# Tuning a helical minibinder against a bacterial fumarate lyase domain

The target was a bacterial fumarate lyase N-terminal domain-containing protein: MIERYARPEMSAIWTEENKFNAWLEVEILACEAWAELGVIPKEDVVTMRKNASFDIGRILEIEQDTRHDVVAFTRAVSESLGEERKWVHYGLTSTDVVDTALSYLLKQANDILLKDIERFVDILKEKAKKSTNIPS

The starting design was a 78-residue minibinder: GLMRIPRQAIHVYFGALEEGYSAEEARALFKFAAVYLLRRNGRPPSPELEREAREALERYGFSPEEAERIVERILARQ

Predicted starting complex, target first:
Amino acid sequence: MIERYARPEMSAIWTEENKFNAWLEVEILACEAWAELGVIPKEDVVTMRKNASFDIGRILEIEQDTRHDVVAFTRAVSESLGEERKWVHYGLTSTDVVDTALSYLLKQANDILLKDIERFVDILKEKAKKSTNIPS
Amino acid sequence: GLMRIPRQAIHVYFGALEEGYSAEEARALFKFAAVYLLRRNGRPPSPELEREAREALERYGFSPEEAERIVERILARQ
């Protein structure tokens, strides 16, 4: 139980798809912050949150030209948008995206580990309880 | 500069998730952080932005004082 639950859930965190999902969330949140500052129109950011997407195959294809993973990613996301694509990556560096997303993924991984530890502690408590109650 | 405010607001969002707040709560704190950081940088937020941030906090039961403490705590970890 512990091994199977931890492995699938943990493996899902470290997939290319989940990495790019986290990158996308950082990009959209940045635009939302710019909208709160009055720099980016709110309706553009609402459209971006609704419609922004990526295809991993397309990212890899673009990366052959750019030789830069974040640039390939932002270009691929821009292909999913209309006029509002001009705001993708506005005011961010590639490091901003990668580092912030990594911190988020590490938090997700830590949450899984904590659940596993709690589950393991519960198992140990049940074993101790049974040992105490069993006559020698 | 101005580019720091979006980064700090994003940090508040993810920091709130790390502390166990829901996504909805984290988004409310994100809106408040934008207002708070604008003021801290000497740039008054629009009345609309202030209203939206206040309404978001009220929806999830945060007082302005509580939200400020949370934002400051998260930002101190940068």
């Amino acid at each position: 139980m512990i091994e199977r639950y931890a492995r699938p859930e943990m493996s899902a965190i470290w997939t290319e798809e989940n990495k790019f999902n986290a990158w996308l969330e950082v990009e959209i949140l940045a635009c939302e912050a710019w909208a709160e500052l009055g720099v980016i129109p709110k309706e553009d950011v609402v459209t971006m949150r609704k419609n922004a997407s990526f295809d991993i195959g397309r990212i890899l294809e673009i990366e052959q030209d750019t030789r830069h993973d974040v640039v390939a990613f932002t270009r691929a996301v821009s292909e999913s948008l209309g006029e509002e694509r001009k705001w993708v990556h506005y005011g961010l560096t590639s490091t901003d995206v990668v580092d912030t997303a990594l911190s988020y993924l590490l938090k997700q991984a830590n949450d899984i580990l904590l659940k596993d530890i709690e589950r393991f502690v519960d198992i140990l408590k049940e074993k101790a309880k049974k040992s105490t109650n069993i006559p020698s | 500069g101005l580019m720091r405010i979006p980064r700090q607001a994003i940090h508040v969002y993810f920091g709130a998730l790390e502390e166990g707040y829901s996504a909805e709560e984290a988004r409310a704190l994100f809106k408040f952080a934008a207002v708070y950081l604008l003021r801290r940088n000497g740039r008054p937020p629009s009345p609309e932005l202030e209203r939206e941030a206040r309404e978001a906090l009220e929806r999830y039961g945060f007082s302005p004082e509580e939200a400020e403490r949370i934002v400051e705590r998260i930002l101190a970890r940068q």

The site centered on a target helix with a hydrophobic face (Val26, Leu29, Ala30, Ala33, Trp34 and Leu37) and an acidic edge (Glu25, Glu32 and Glu36). The binder's first helix lay along that face and reached target Asp96, Thr100 and Tyr104, while its second and third helices met the edge.

Every binding outcome here was computed from predicted structures, with nothing measured. Each design was made from, and compared with, the best one so far, called the current lead.

## The hydrophobic face

The first design combined P6F and K31I, and predicted affinity fell sharply. Binder Pro6 had nestled against target Ala33, Trp34 and Leu37, while binder Lys31 formed a salt bridge with target Glu36. The mutant could not be placed reliably. Crowding by the new ring or loss of the charge pair could have been responsible.

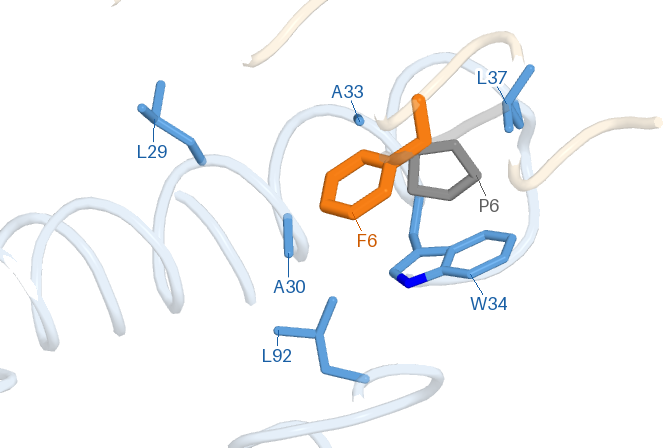
P6F, with the old side chain in gray, the new one in orange and target residues, including Ala33, Trp34 and Leu37, in blue. These views use one predicted model apiece and draw its polar contacts as dashes; the text goes by what most predictions agree on, which may be fewer bonds.

F30V, in the second helix, gave a poorer predicted binder. Binder Phe30 had covered target Leu29, Glu32 and Ala33, whereas valine made no consistent contact, probably for lack of reach. Binder Pro6 also lost touch with target Ala33 and Leu37, and binder Arg27 with target Glu32.

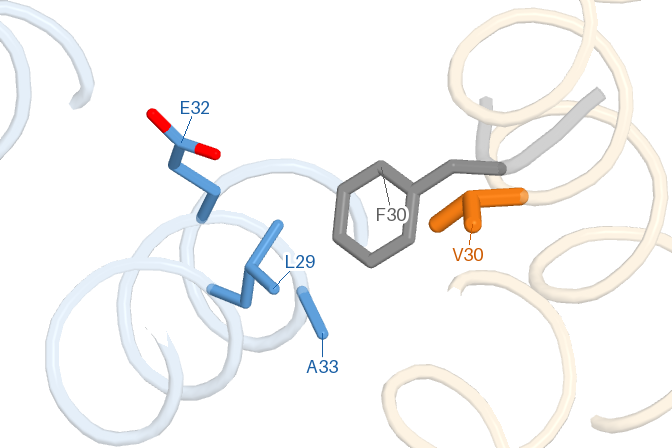
F30V beside target Leu29, Glu32 and Ala33.

With F14A and L17R in the first helix, predicted binding was much weaker. Binder Phe14 had spanned target Val26, Leu29, Thr100 and Tyr104. Binder Leu17 had touched that same tyrosine and made a backbone hydrogen bond with target Lys107. No dependable binding mode remained. Removing the ring may have emptied a hydrophobic patch, and arginine may have repelled the lysine, but the effects were not separated.

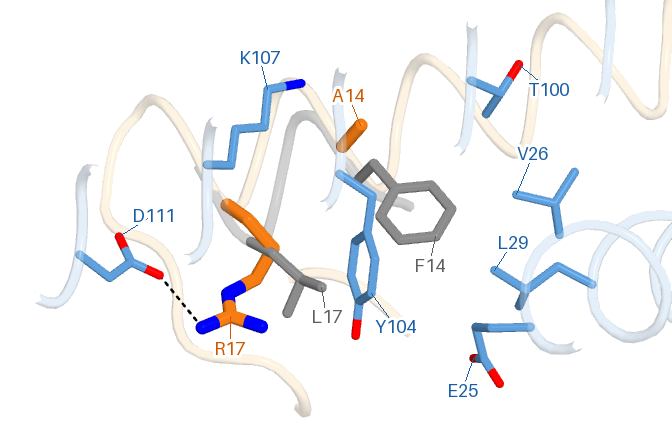
F14A and L17R with target residues including Val26, Leu29, Tyr104 and Lys107.

## The charged rim and the core beside it

M3L together with R27N was predicted to be deleterious. Binder Leu3 kept methionine's contacts with target Trp34 and Gly91. Binder Asn27, however, lost arginine's salt bridges to target Glu25 and Glu32, and binder Lys31 lost its bridge to target Glu36. That pattern suggested position 27 as the cause, without proving it.

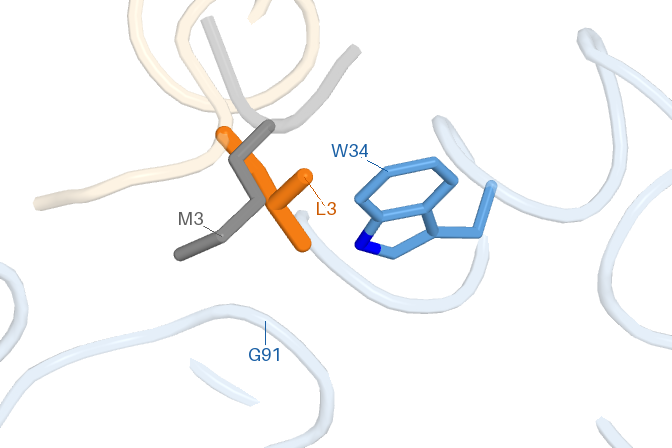
M3L next to target Trp34 and Gly91.

E52W, in the third helix, made the design far less likely to bind, by the model. Binder Glu52 had sat near the like charge of target Glu36 but paired with target Lys42. Tryptophan left the binder's placement uncertain, so the lost pairing or added bulk probably outweighed any relief from repulsion.

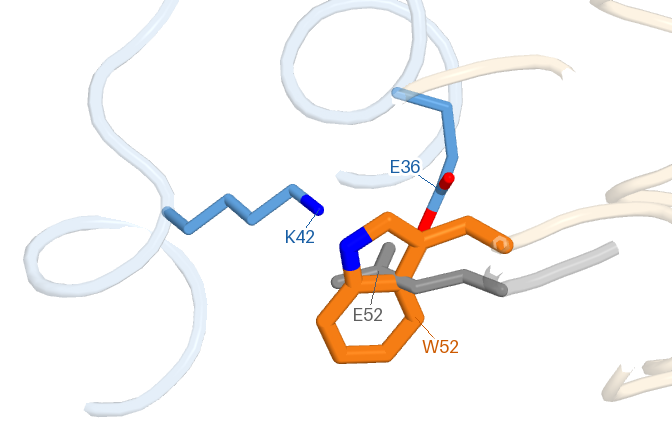
E52W near target Glu36 and Lys42.

After I10W, in the first helix, predicted affinity dropped steeply. Binder Ile10 had rested against target Leu29 and Ala30, in the middle of the hydrophobic face. The model found no convincing fit for the mutant, plausibly because an indole ring needed more room than this spot offered.

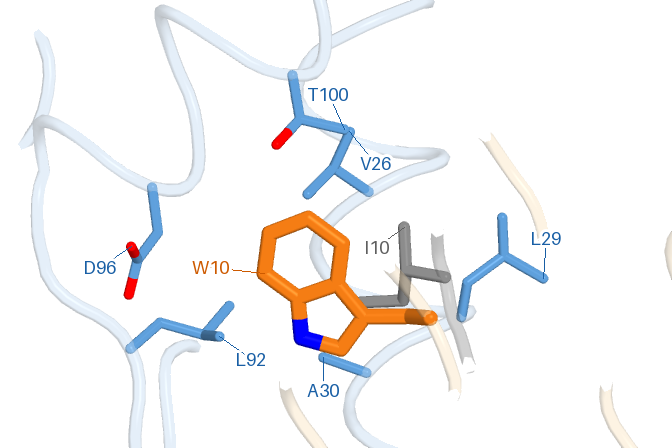
I10W among target residues including Val26, Leu29, Ala30 and Thr100.

The charge reversal R27E produced a much poorer predicted binder. Binder Arg27 had paired with target Glu25 and Glu32, despite the nearby positive charge of target Arg49. With glutamate there, no reliable complex emerged. Repulsion from the acidic edge was a likely reason.

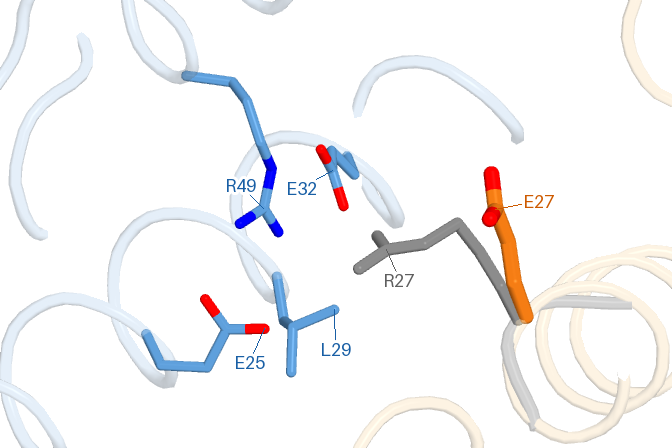
R27E laid onto the current lead's pose, near target Glu25, Glu32 and Arg49.

R7K, in the first helix, was predicted to be neutral. Lysine preserved arginine's packing and salt bridge with target Asp96, suggesting that either positive side chain could serve. The mutation was not kept.

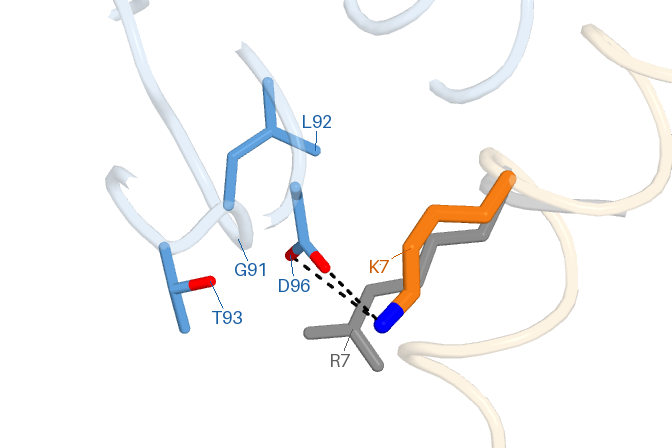
R7K with target Gly91, Leu92, Thr93 and Asp96.

## Along the first helix

P6L weakened predicted binding. Leucine kept proline's contacts with target Ala33 and Trp34 and traded Leu37 for Ala30. Binder Tyr13 gained a hydrogen bond to target Glu25, and binder Glu18 reached target Tyr104. However, binder Ile5 left target Leu37, and binder Arg27 lost its bridge to target Glu32. The larger side chain may have nudged the whole binder out of position.

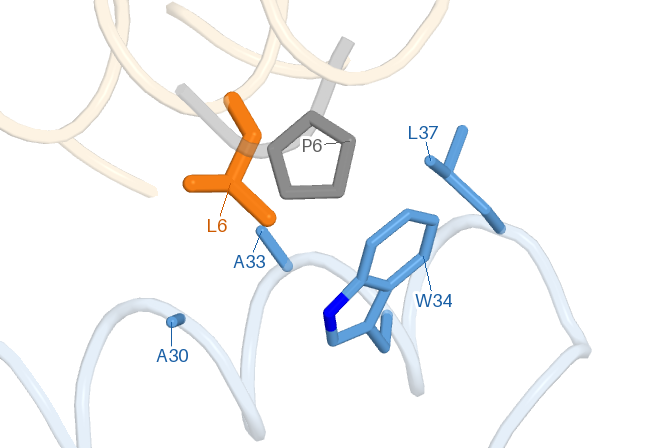
P6L beside target Ala30, Ala33, Trp34 and Leu37.

With F14Y, predicted affinity rose, and this design replaced the starting sequence as the current lead. Tyrosine touched target Val26, Leu29, Thr100 and Tyr104, just as phenylalanine had. The only new feature was binder Lys31 lying near the like charge of target Lys42, so the contacts did not explain the gain.

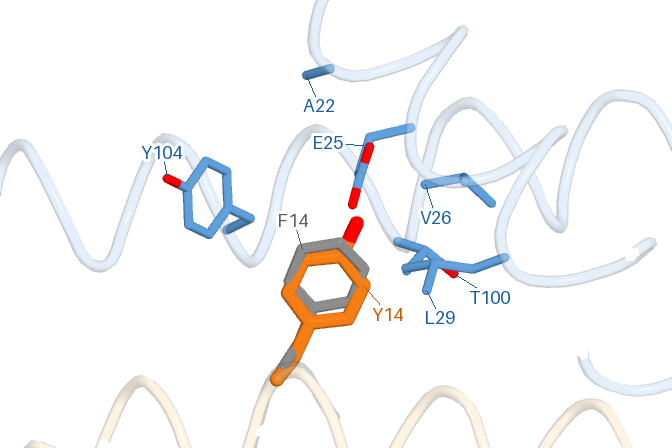
F14Y among target residues including Val26, Leu29, Thr100 and Tyr104.

## The second helix and the neighboring core

Adding R27K and L38M gave a better predicted binder, and both mutations were carried forward. Binder Lys27 kept the salt bridge to target Glu32, stayed near target Arg49 and newly leaned against target Leu29. Binder Met38 touched target Leu37, as leucine had, while binder Lys31 lost its bridge to target Glu36. The flexible new side chains may have fitted more comfortably, but neither could be credited alone.

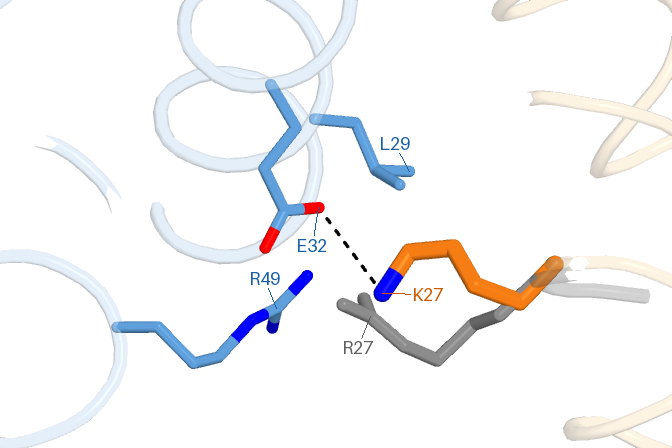
R27K with target Leu29, Glu32 and Arg49.

I10M was predicted to be strongly deleterious. Binder Ile10 had sat against target Leu29 and Ala30, and methionine left the complex without a trustworthy arrangement. Since tryptophan had done the same, hydrophobicity alone seemed insufficient, and isoleucine's compact, branched shape probably mattered.

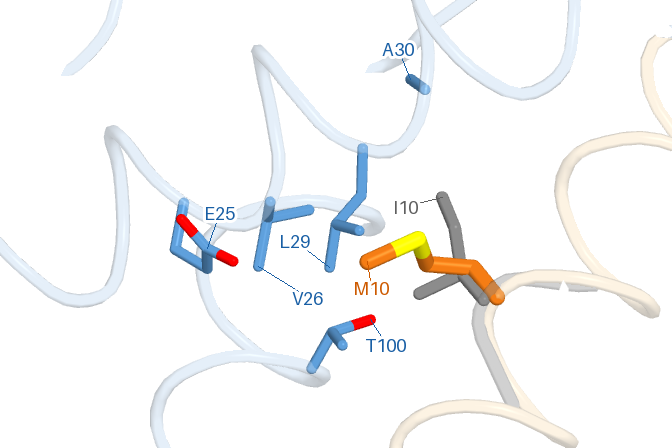
I10M overlaid on the current lead's pose, near target Val26, Leu29 and Ala30.

V35L, in the second helix, made predicted binding far weaker. Binder Val35 had only grazed target Glu36, yet the leucine version could not be positioned with confidence. So marginal a contact did not account for the loss.

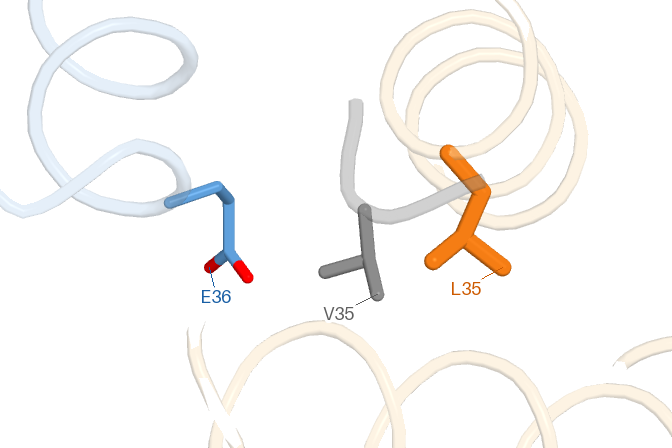
V35L laid onto the current lead's pose beside target Glu36.

## The first helix from end to end

The reversion Y14F lowered predicted affinity sharply. Both rings contacted target Val26, Leu29, Thr100 and Tyr104, again leaving the difference unexplained. Still, the model had now preferred the hydroxyl-bearing ring in two sequence backgrounds.

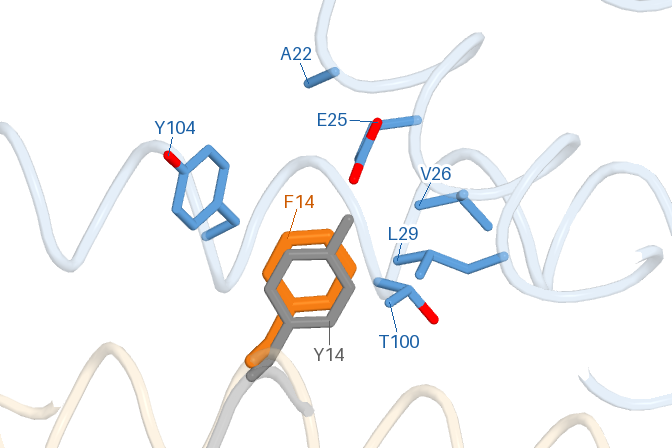
Y14F with target residues including Val26, Leu29, Thr100 and Tyr104.

P6L, tried on the updated lead, left the design much less likely to bind, by the model. Proline had contacted target Ala33, Trp34 and Leu37, and this time leucine yielded no credible complex. The newer background may have been less able to absorb its bulk.

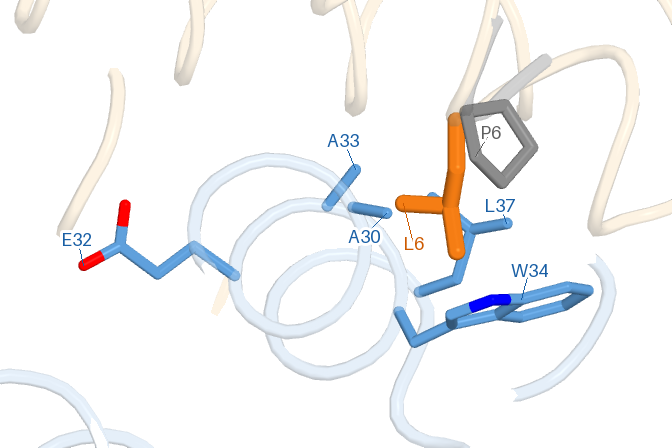
P6L overlaid on the current lead's pose, near target Ala30, Ala33, Trp34 and Leu37.

P6V strengthened predicted binding and joined the current lead. Valine retained contact with target Ala33 and Trp34 and exchanged Leu37 for Ala30. Leucine had earlier reached the same partners with the opposite outcome, which suggested that the smaller valine filled the space without crowding it.

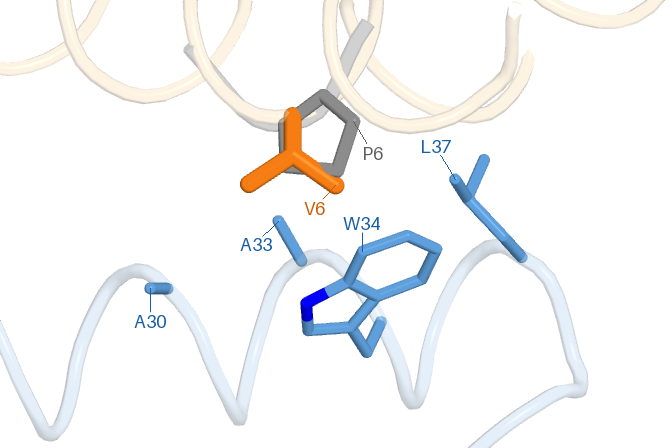
P6V beside target Ala30, Ala33, Trp34 and Leu37.

Combining L2W and L17Y gave a far poorer predicted binder. Binder Leu2 had lain against target Trp34 and Leu37, while binder Leu17 only brushed target Tyr104. With the two aromatics, the model settled on no clear placement. Either ring could have been too bulky.

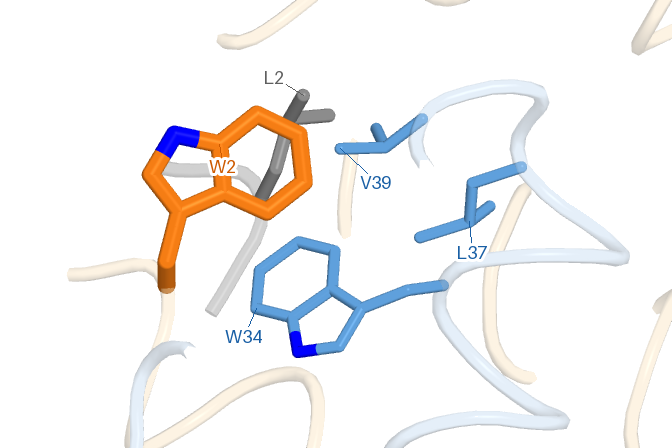
L2W near target Trp34, Leu37 and Val39.

## The whole interface

The best design carried P6V, F14Y, R27K and L38M. It had a confidently modelled interface and was a far better predicted binder than the starting design.

Its sequence was: GLMRIVRQAIHVYYGALEEGYSAEEAKALFKFAAVYLMRRNGRPPSPELEREAREALERYGFSPEEAERIVERILARQ

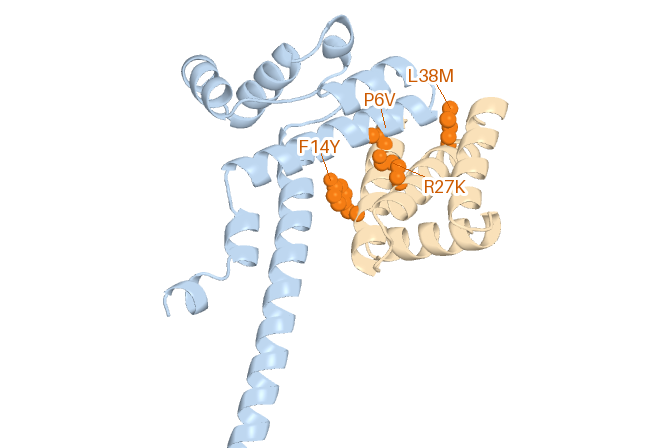
The final complex, with the target in pale blue, the binder in pale orange and the side chains changed from the start as orange spheres.

The predictions favored a closely fitted hydrophobic core. On the binder, that meant a small valine at position 6 against target Ala30, Ala33 and Trp34, isoleucine at 10 against target Leu29 and Ala30, and tyrosine at 14 reaching from target Val26 to Tyr104. Phenylalanine at 30 covered target Leu29 and Ala33, while binder Leu2, Met3, Ile5 and Met38 surrounded target Trp34 and Leu37.

Around that core, the model preferred complementary charges: arginine or lysine at binder position 7 for target Asp96, a positive residue at 27 for target Glu32, and glutamate at 52 for target Lys42. It disfavored larger side chains at 6, tryptophan or methionine at 10, loss of the hydroxyl at 14, an acid at 27, valine at 30, leucine at 35 and tryptophan at 52. The predicted gains all came from modest changes in side-chain size and shape that left the charges intact.